The target is an mRNA interferase from Actinomycetota, or possibly one domain of it: MASELRRGSVLWAELDPVRGREQSGRRPVLVVAGDLYLEQADTLAIVVPATTNDRGWPNHVPLSGPGLTLPTRTLAMTEQPRTITRERLFDHAGMVDAATMREVDRWLRDFLGLAGA

The starting binder is a nanobody of 122 residues: QVQLQESGGGLVQPGGSLRLSCSASGSISSNYRVGWYRQALGKQRELVANIISSGITYYIDSVKGRFTISRDNAKNMVYLQMNSLKPEDTAVYFCNARMRRDPYSGDFDDYWGQGTQVTVSS

Here is the predicted structure of the unmutated complex.
């Protein structure tokens, strides 16, 4: 059975209510885990949560791509990468385009302290 | 309103197979996730597997490789194929459908079937 869970997938996820730094509630998430991670850690995904609250921060990257089924302008909060179990995943909402992923990658690389290549 | 009906439970020998079915009535063909949960005597209900409308699946470790969840969205059916059954799989199995009310709230509707008994014994 082929999985449709890939880097760049947007899905709805259950992020339980929490205090502090984690985004909570039912939210879109952008999958940022790579192919090897998704293949080997097949109960997990590394994601960034998304919000409709546009505060104008450059690291909140608008999700864009043909076929996205998000009802409202939605932004990936690249400062909040997190690992979730796939049991939390809900409806698949499509794929972002390559330009969107390049912008997300730029911010993740910076926040994770990874050298540019 | 959603109604769920399970079928396919029964008595089976270790190493045997059963296929559970969950039939859903009502308008749930989108924006929902279906899960199979089980509750053994004296234990808490635990998730076994779930599947979202696009077909992405999740399994707990103790059933991975032995159980397969699948869905037929046209028929509003979800199945749990259980192979290589062990006595520790003995439990009442419940179908759950969870529907999103609003994309950006934490609110959802949770629907449960009545359960079907699976017994694995010699």
């Amino acid at each position: 059975m082929a999985s449709e869970l890939r880097r760049g997938s947007v899905l709805w996820a259950e992020l339980d209510p929490v205090r502090g730094r984690e985004q909570s509630g039912r939210r879109p998430v952008l999958v940022v885990a790579g192919d090897l991670y998704l293949e080997q850690a097949d109960t997990l995904a590394i994601v960034v949560p998304a919000t409709t609250n546009d505060r104008g921060w450059p690291n909140h990257v608008p999700l864009s791509g043909p076929g996205l089924t998000l009802p409202t302008r939605t932004l990936a909060m690249t400062e909040q990468p997190r690992t979730i179990t796939r049991e939390r995943l809900f409806d698949h909402a499509g794929m972002v385009d390559a330009a969107t992923m390049r912008e997300v990658d730029r911010w993740l690389r910076d926040f994770l302290g990874l050298a540019g290549a | 309103q959603v109604q769920l009906q399970e079928s396919g439970g029964g008595l089976v020998q270790p190493g045997g197979s059963l296929r559970l079915s969950c039939s859903a009535s009502g308008s749930i063909s989108s924006n929902y996730r279906v899960g199979w949960y089980r509750q053994a005597l004296g234990k808490q209900r635990e998730l076994v597997a779930n599947i979202i409308s696009s077909g992405i699946t999740y399994y707990i470790d103790s059933v991975k490789g032995r159980f397969t969840i699948s869905r037929d969205n046209a028929k509003n059916m979800v199945y749990l194929q259980m192979n290589s059954l062990k006595p520790e799989d003995t439990a009442v199995y419940f179908c759950n459908a969870r529907m999103r009310r609003d994309p950006y709230s934490g609110d959802f509707d949770d629907y449960w079937g009545q359960g079907t008994q699976v017994t694995v014994s010699s």

The site considered here includes the target's amino-terminal stretch from A2 to L5, the strand residues W12 and R26, the loops around D42 and T69, and the run from T85 to A93. Numbering is sequential along each chain, rather than by an antibody scheme. All structures and changes in binding are computed, not measured. Each trial alters the incumbent, the best binder so far. The starting binder has no reliable docked position, so its residues cannot be assigned contacts.

Trial 1 makes Y32S+I52V, shrinking one side chain in CDR1 and another in CDR2. Predicted target engagement is reduced relative to the incumbent. The variant has no dependable placement either, so contacts offer no explanation.

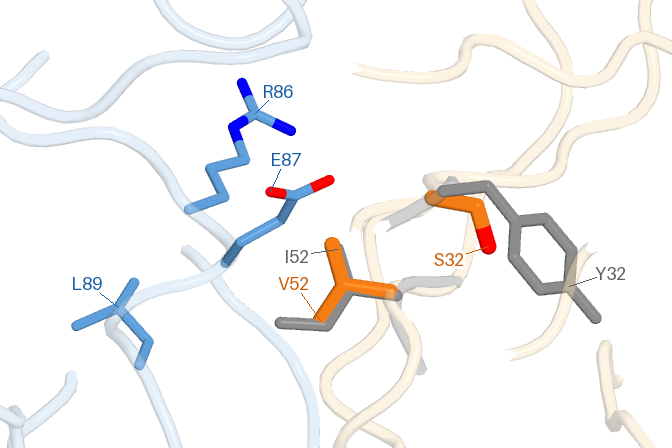
Y32S+I52V near target R86, E87 and L89, with the designs superimposed, old side chains gray, new ones orange and target residues blue. These views use one predicted model apiece and draw its polar contacts as dashes; the text goes by what most predictions agree on, which may be fewer bonds.

Trial 2 makes S54Y+Y58A+S105I, adding one ring and removing another in CDR2 while making CDR3 more hydrophobic. The combination is expected to weaken the complex, and the binder's position remains uncertain.

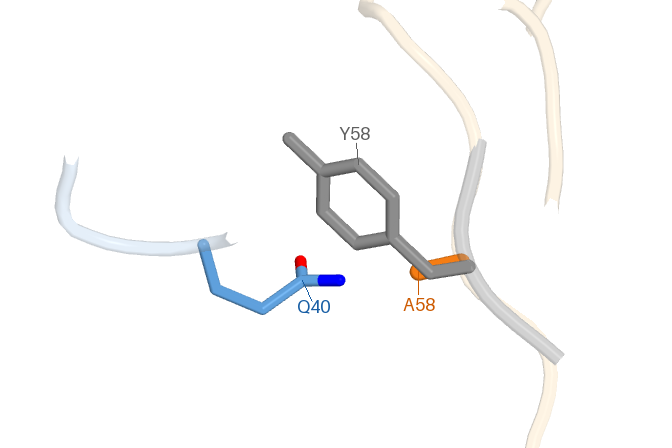
Y58A near target Q40, with the designs superimposed.

Trial 3 makes Y58N alone, exchanging the CDR2 ring for a small amide. For binding, this is predicted to be detrimental. No clear interface emerges to show why.

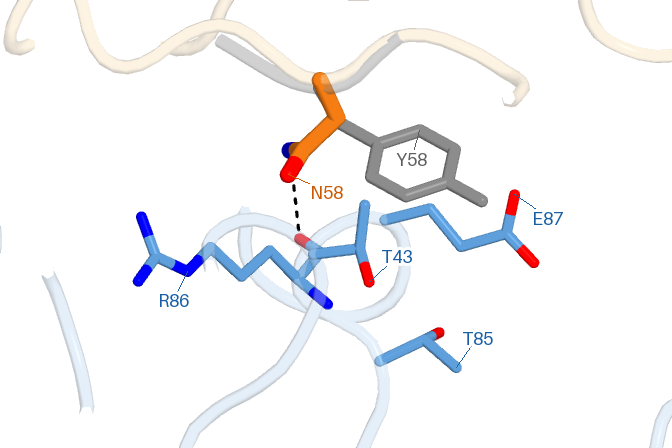
Y58N near target T43, T85, R86 and E87.

Trial 4 makes I52F+Y104R+G106N, enlarging a CDR2 side chain and putting a charge and an amide into CDR3. Modelled engagement falls, with the docking still unresolved.

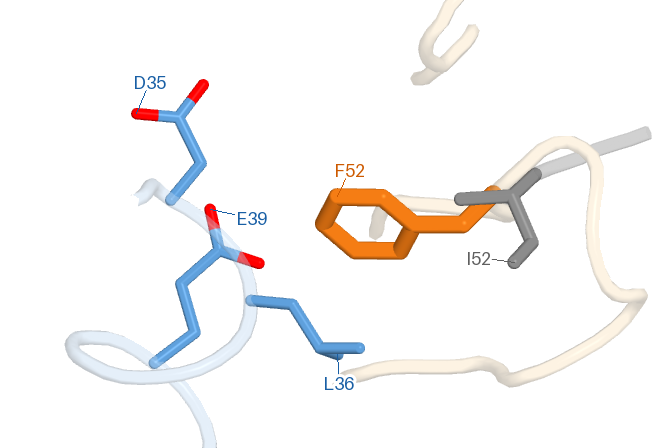
I52F near target D35, L36 and E39, with the designs superimposed.

Trial 5 makes N31G+R98N+R100L, removing a CDR1 amide and two positive charges from CDR3. A weaker complex is expected, again without trustworthy contacts.

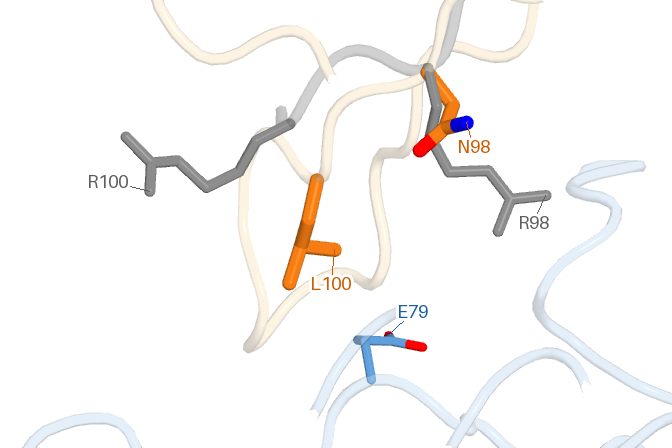
R98N and R100L near target E79, with the designs superimposed.

Trial 6 makes N50T, placing a branched polar side chain at the start of CDR2. The change is predicted to harm binding, and the model gives no structural reason.

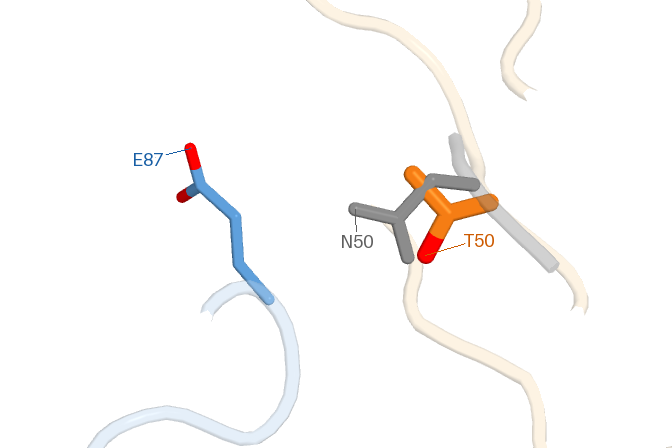
N50T near target E87.

Trial 7 makes R33A+N50I+R100S, trimming arginines in CDR1 and CDR3 and making position 50 hydrophobic. Computed engagement is reduced and the placement is still doubtful. The starting binder remains the incumbent.

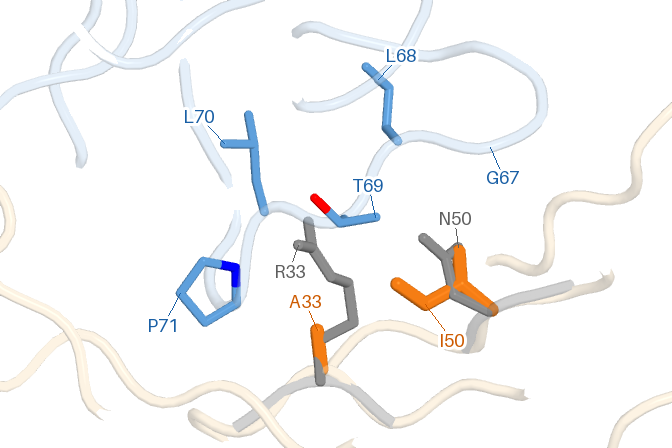
R33A and N50I near target G67 to P71, with the designs superimposed.

Trial 8 makes G55S+Y58N+Y104S, replacing a CDR2 glycine and two tyrosines with small polar residues. The set is expected to strengthen the complex greatly, and it becomes the incumbent.

The binder now has a defined position. S55 hydrogen-bonds to target E4 through both backbone and side chain. N58 only grazes target D42, T43 and E87, and S104 lies lightly against target W12, P71 and T72. The new hydrogen bonds may help, or losing a bulky ring may let the loops settle. No single change can take the credit, although trial 3 shows that Y58N is insufficient alone.

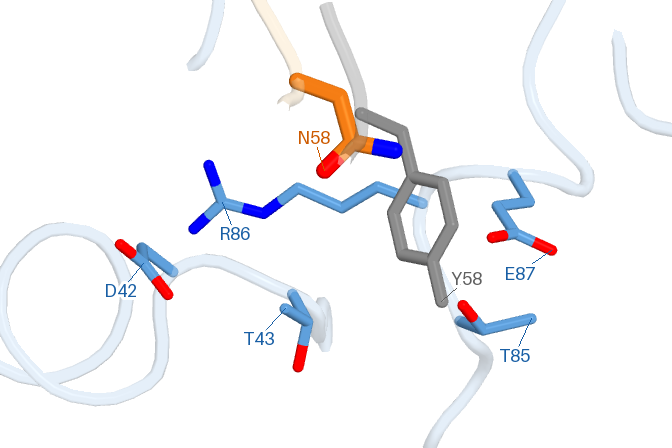
Y58N near target D42, T43, T85, R86 and E87.

Trial 9 makes Y32S+S54A. In the incumbent, Y32 brushes target F90 and D91, while S54 hydrogen-bonds to target E4. The pair is predicted to benefit binding and is carried forward.

S32 keeps the same light contact, and A54 has no persistent partner. Binder S53 and S55 also release target E4 and bond instead to target S3. This shift may seat CDR2 better, though the two changes are not separated. Y32S also appeared in trial 1, a reminder that a losing combination does not condemn each member.

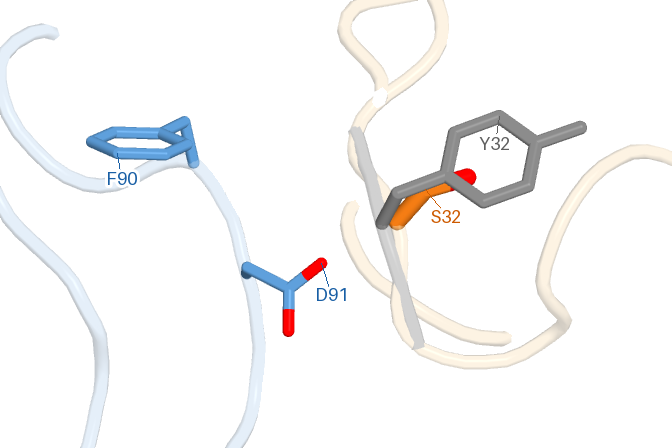
Y32S near target F90 and D91.

Trial 10 makes N58F. The asparagine sits at the edge of target D42, T43, R86 and E87, making little contact. Predicted engagement improves, and the variant becomes the incumbent.

F58 packs against target T43, R86 and E87. Arginine and glutamate have hydrocarbon stems beneath their charged tips, and a ring can plausibly cover these better than a short amide. That fits the cost of removing tyrosine in trial 3, though tyrosine is untested in this background. Elsewhere, binder S53 settles against target S3, while I52 loses its packing on target L11 and D91, R33 loses a bond to the target E87 backbone, and R98 approaches the like charge of target R26.

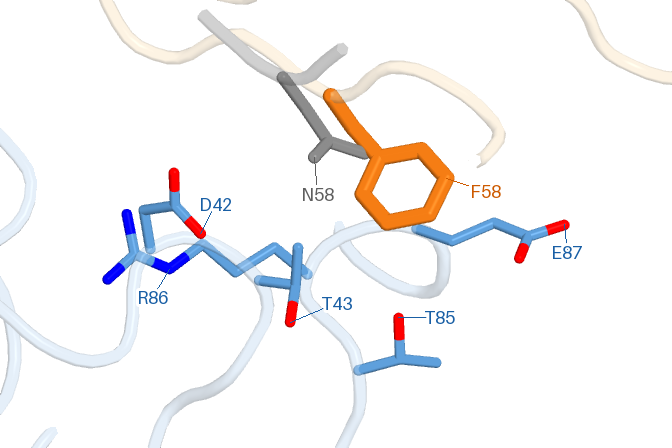
N58F near target D42, T43, T85, R86 and E87.

Trial 11 makes R33Y+R98T+S105V. R33 hydrogen-bonds to the backbone of target L89, pairs backbone to backbone with target F90, and packs on that residue. R98 also rests on target F90, near target R26, while S105 just reaches target P71. The set is expected to weaken the complex severely.

The binder no longer docks convincingly. Removing both arginines from around target F90 may cost more than any relief of charge repulsion returns.

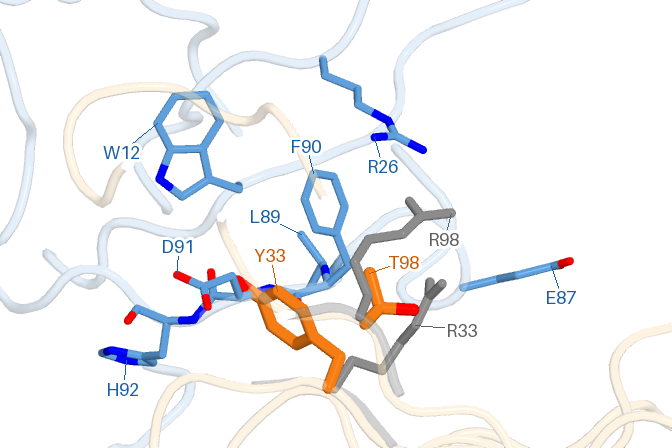
R33Y and R98T near target W12, R26, E87 and L89 to H92, with the designs superimposed.

Trial 12 makes I56N+R100P. I56 packs on target E4 and L5. R100 hydrogen-bonds to the backbone and side chain of target T69, and lies against target D91, forming a salt bridge. For binding, the pair is predicted to be highly detrimental.

No reliable placement survives. Asparagine gives up hydrophobic surface, while proline removes a charge and constrains the loop, so either could be responsible.

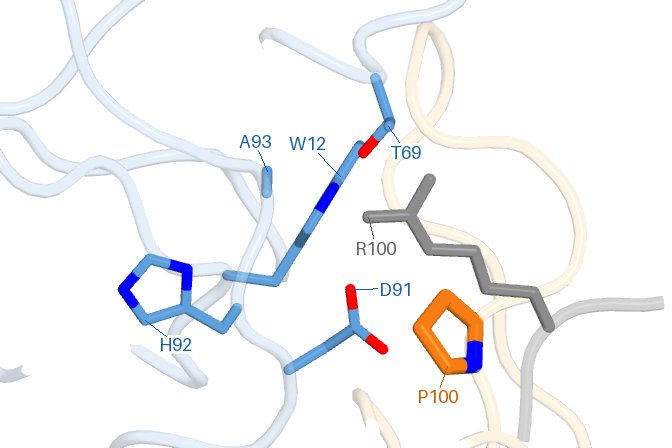
R100P near target W12, T69 and D91 to A93, with the designs superimposed.

Trial 13 makes S53D+S105N. S53 nestles against target S3 and bonds to its backbone, and S105 has only its slight contact with target P71. Modelled engagement is reduced relative to the incumbent.

D53 hydrogen-bonds to target S3 and H92, and N105 grazes target W12. Other contacts shift in both directions: binder N31 loses its bond to target S3 and R100 its bond to the target T69 backbone, while R33 and S55 gain bonds. The new bonds may not repay those lost, or the cost of drawing a carboxylate out of water.

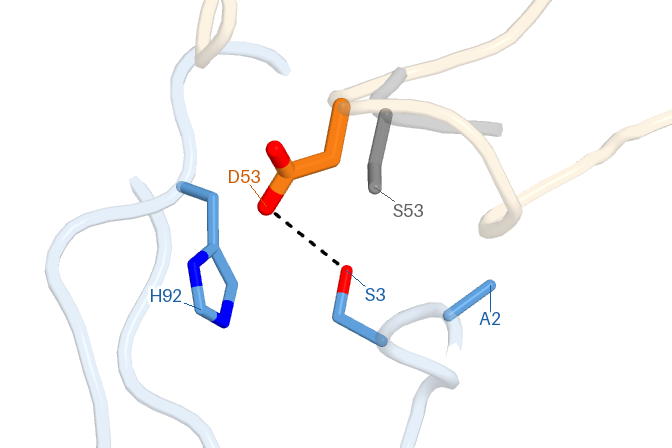
S53D near target A2, S3 and H92.

Trial 14 makes R33S+R98Y+R100K, replacing the two arginines on target F90 and the one linking target T69 and D91. A much weaker complex is expected.

The docking becomes uncertain. Lysine keeps the charge at position 100 but lacks arginine's broad array of hydrogen-bond donors. Its effect cannot be separated from the other two changes.

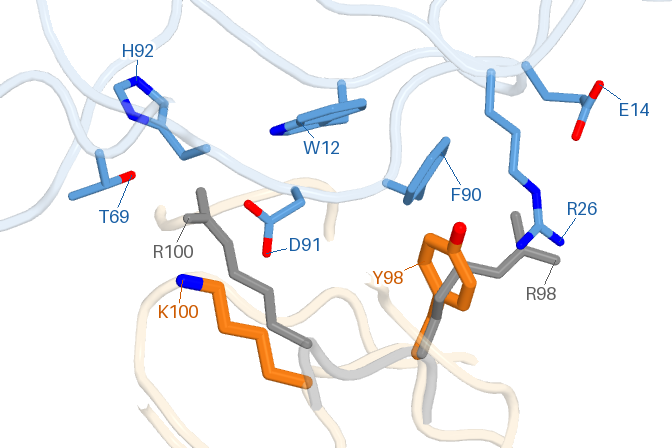
R98Y and R100K near target W12, E14, R26, T69 and F90 to H92, with the designs superimposed.

Trial 15 makes R98E+S104N+S105L. R98 lies on target F90 close to target R26, and both serines skim target P71. The combination is predicted to be very damaging to binding.

A glutamate might seem a natural partner for target R26, yet the binder loses its defined position. It may pack poorly on target F90, or the larger residues at 104 and 105 may disturb the loop.

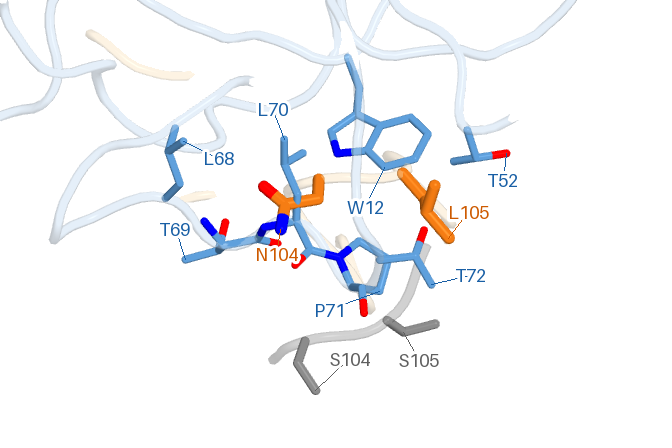
S104N and S105L near target W12, T52 and L68 to T72, with the designs superimposed.

Trial 16 makes R100N alone, replacing the side chain that spans target T69 and D91. Computed engagement is reduced.

The binder stays docked, but N100 makes only glancing contact with target D91. The salt bridge and the bonds to target T69 disappear, as does the backbone pairing of binder R33 with target F90, and a few contacts gained elsewhere do not compensate. The position appears to need both reach and charge, consistent with every other replacement of R100 occurring in a losing variant.

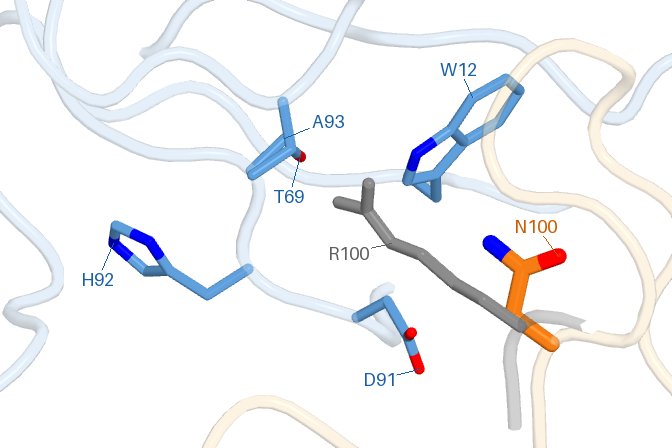
R100N near target W12, T69 and D91 to A93.

Trial 17 makes F108Y, adding a hydroxyl to a CDR3 ring that packs on target W12, F90 and D91. This is expected to weaken the complex greatly.

The model can no longer place the binder with confidence. The ring probably occupies a snug, largely nonpolar recess where a hydroxyl has too little room or no bonding partner.

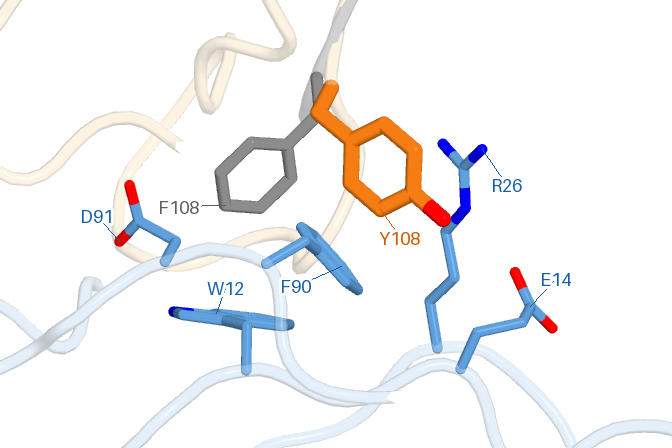
F108Y near target W12, E14, R26, F90 and D91, with the designs superimposed.

The best design is the one from trial 10. It differs from the start by Y32S+S54A+G55S+Y58F+Y104S, has a confidently modelled interface, and is predicted to bind far better.

Its sequence is: QVQLQESGGGLVQPGGSLRLSCSASGSISSNSRVGWYRQALGKQRELVANIISASITFYIDSVKGRFTISRDNAKNMVYLQMNSLKPEDTAVYFCNARMRRDPSSGDFDDYWGQGTQVTVSS

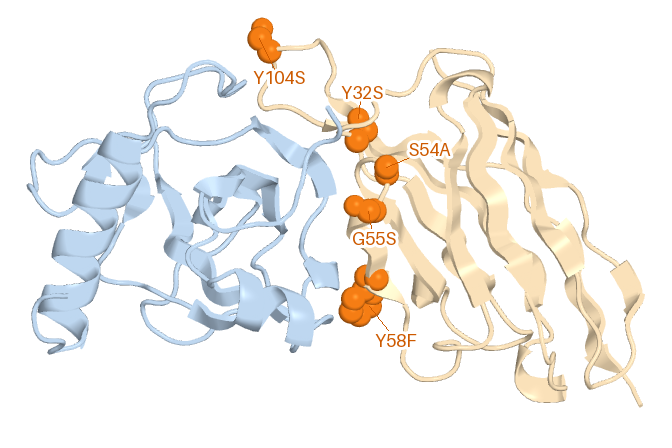
The whole final complex, with the target pale blue, the binder pale orange and side chains that differ from the start as orange spheres.

For this target, the predictions favor a binder built around the target's L89 to H92 segment. Binder N31 and R33 pair with its backbone, and R33, I52, R98 and F108 gather around target F90. The single changes give the firmest guidance: phenylalanine at 108 against target W12 and F90, arginine at 100 to reach target T69 and D91, and phenylalanine over asparagine at 58 to cover target T43, R86 and E87.

With less certainty, they favor a small neutral residue at 53 beside target S3, a hydrophobic one at 56 beside target E4 and L5, and small side chains at 32, 54, 55, 104 and 105. Binder L47 packs on target E87, and K64 and D110 form salt bridges with target D42 and R26 respectively, though none of these three is tested. The changes to avoid are a hydroxyl on the ring at 108, a short side chain at 100, and combinations that remove R33 or R98, even though R98 sits near a like charge.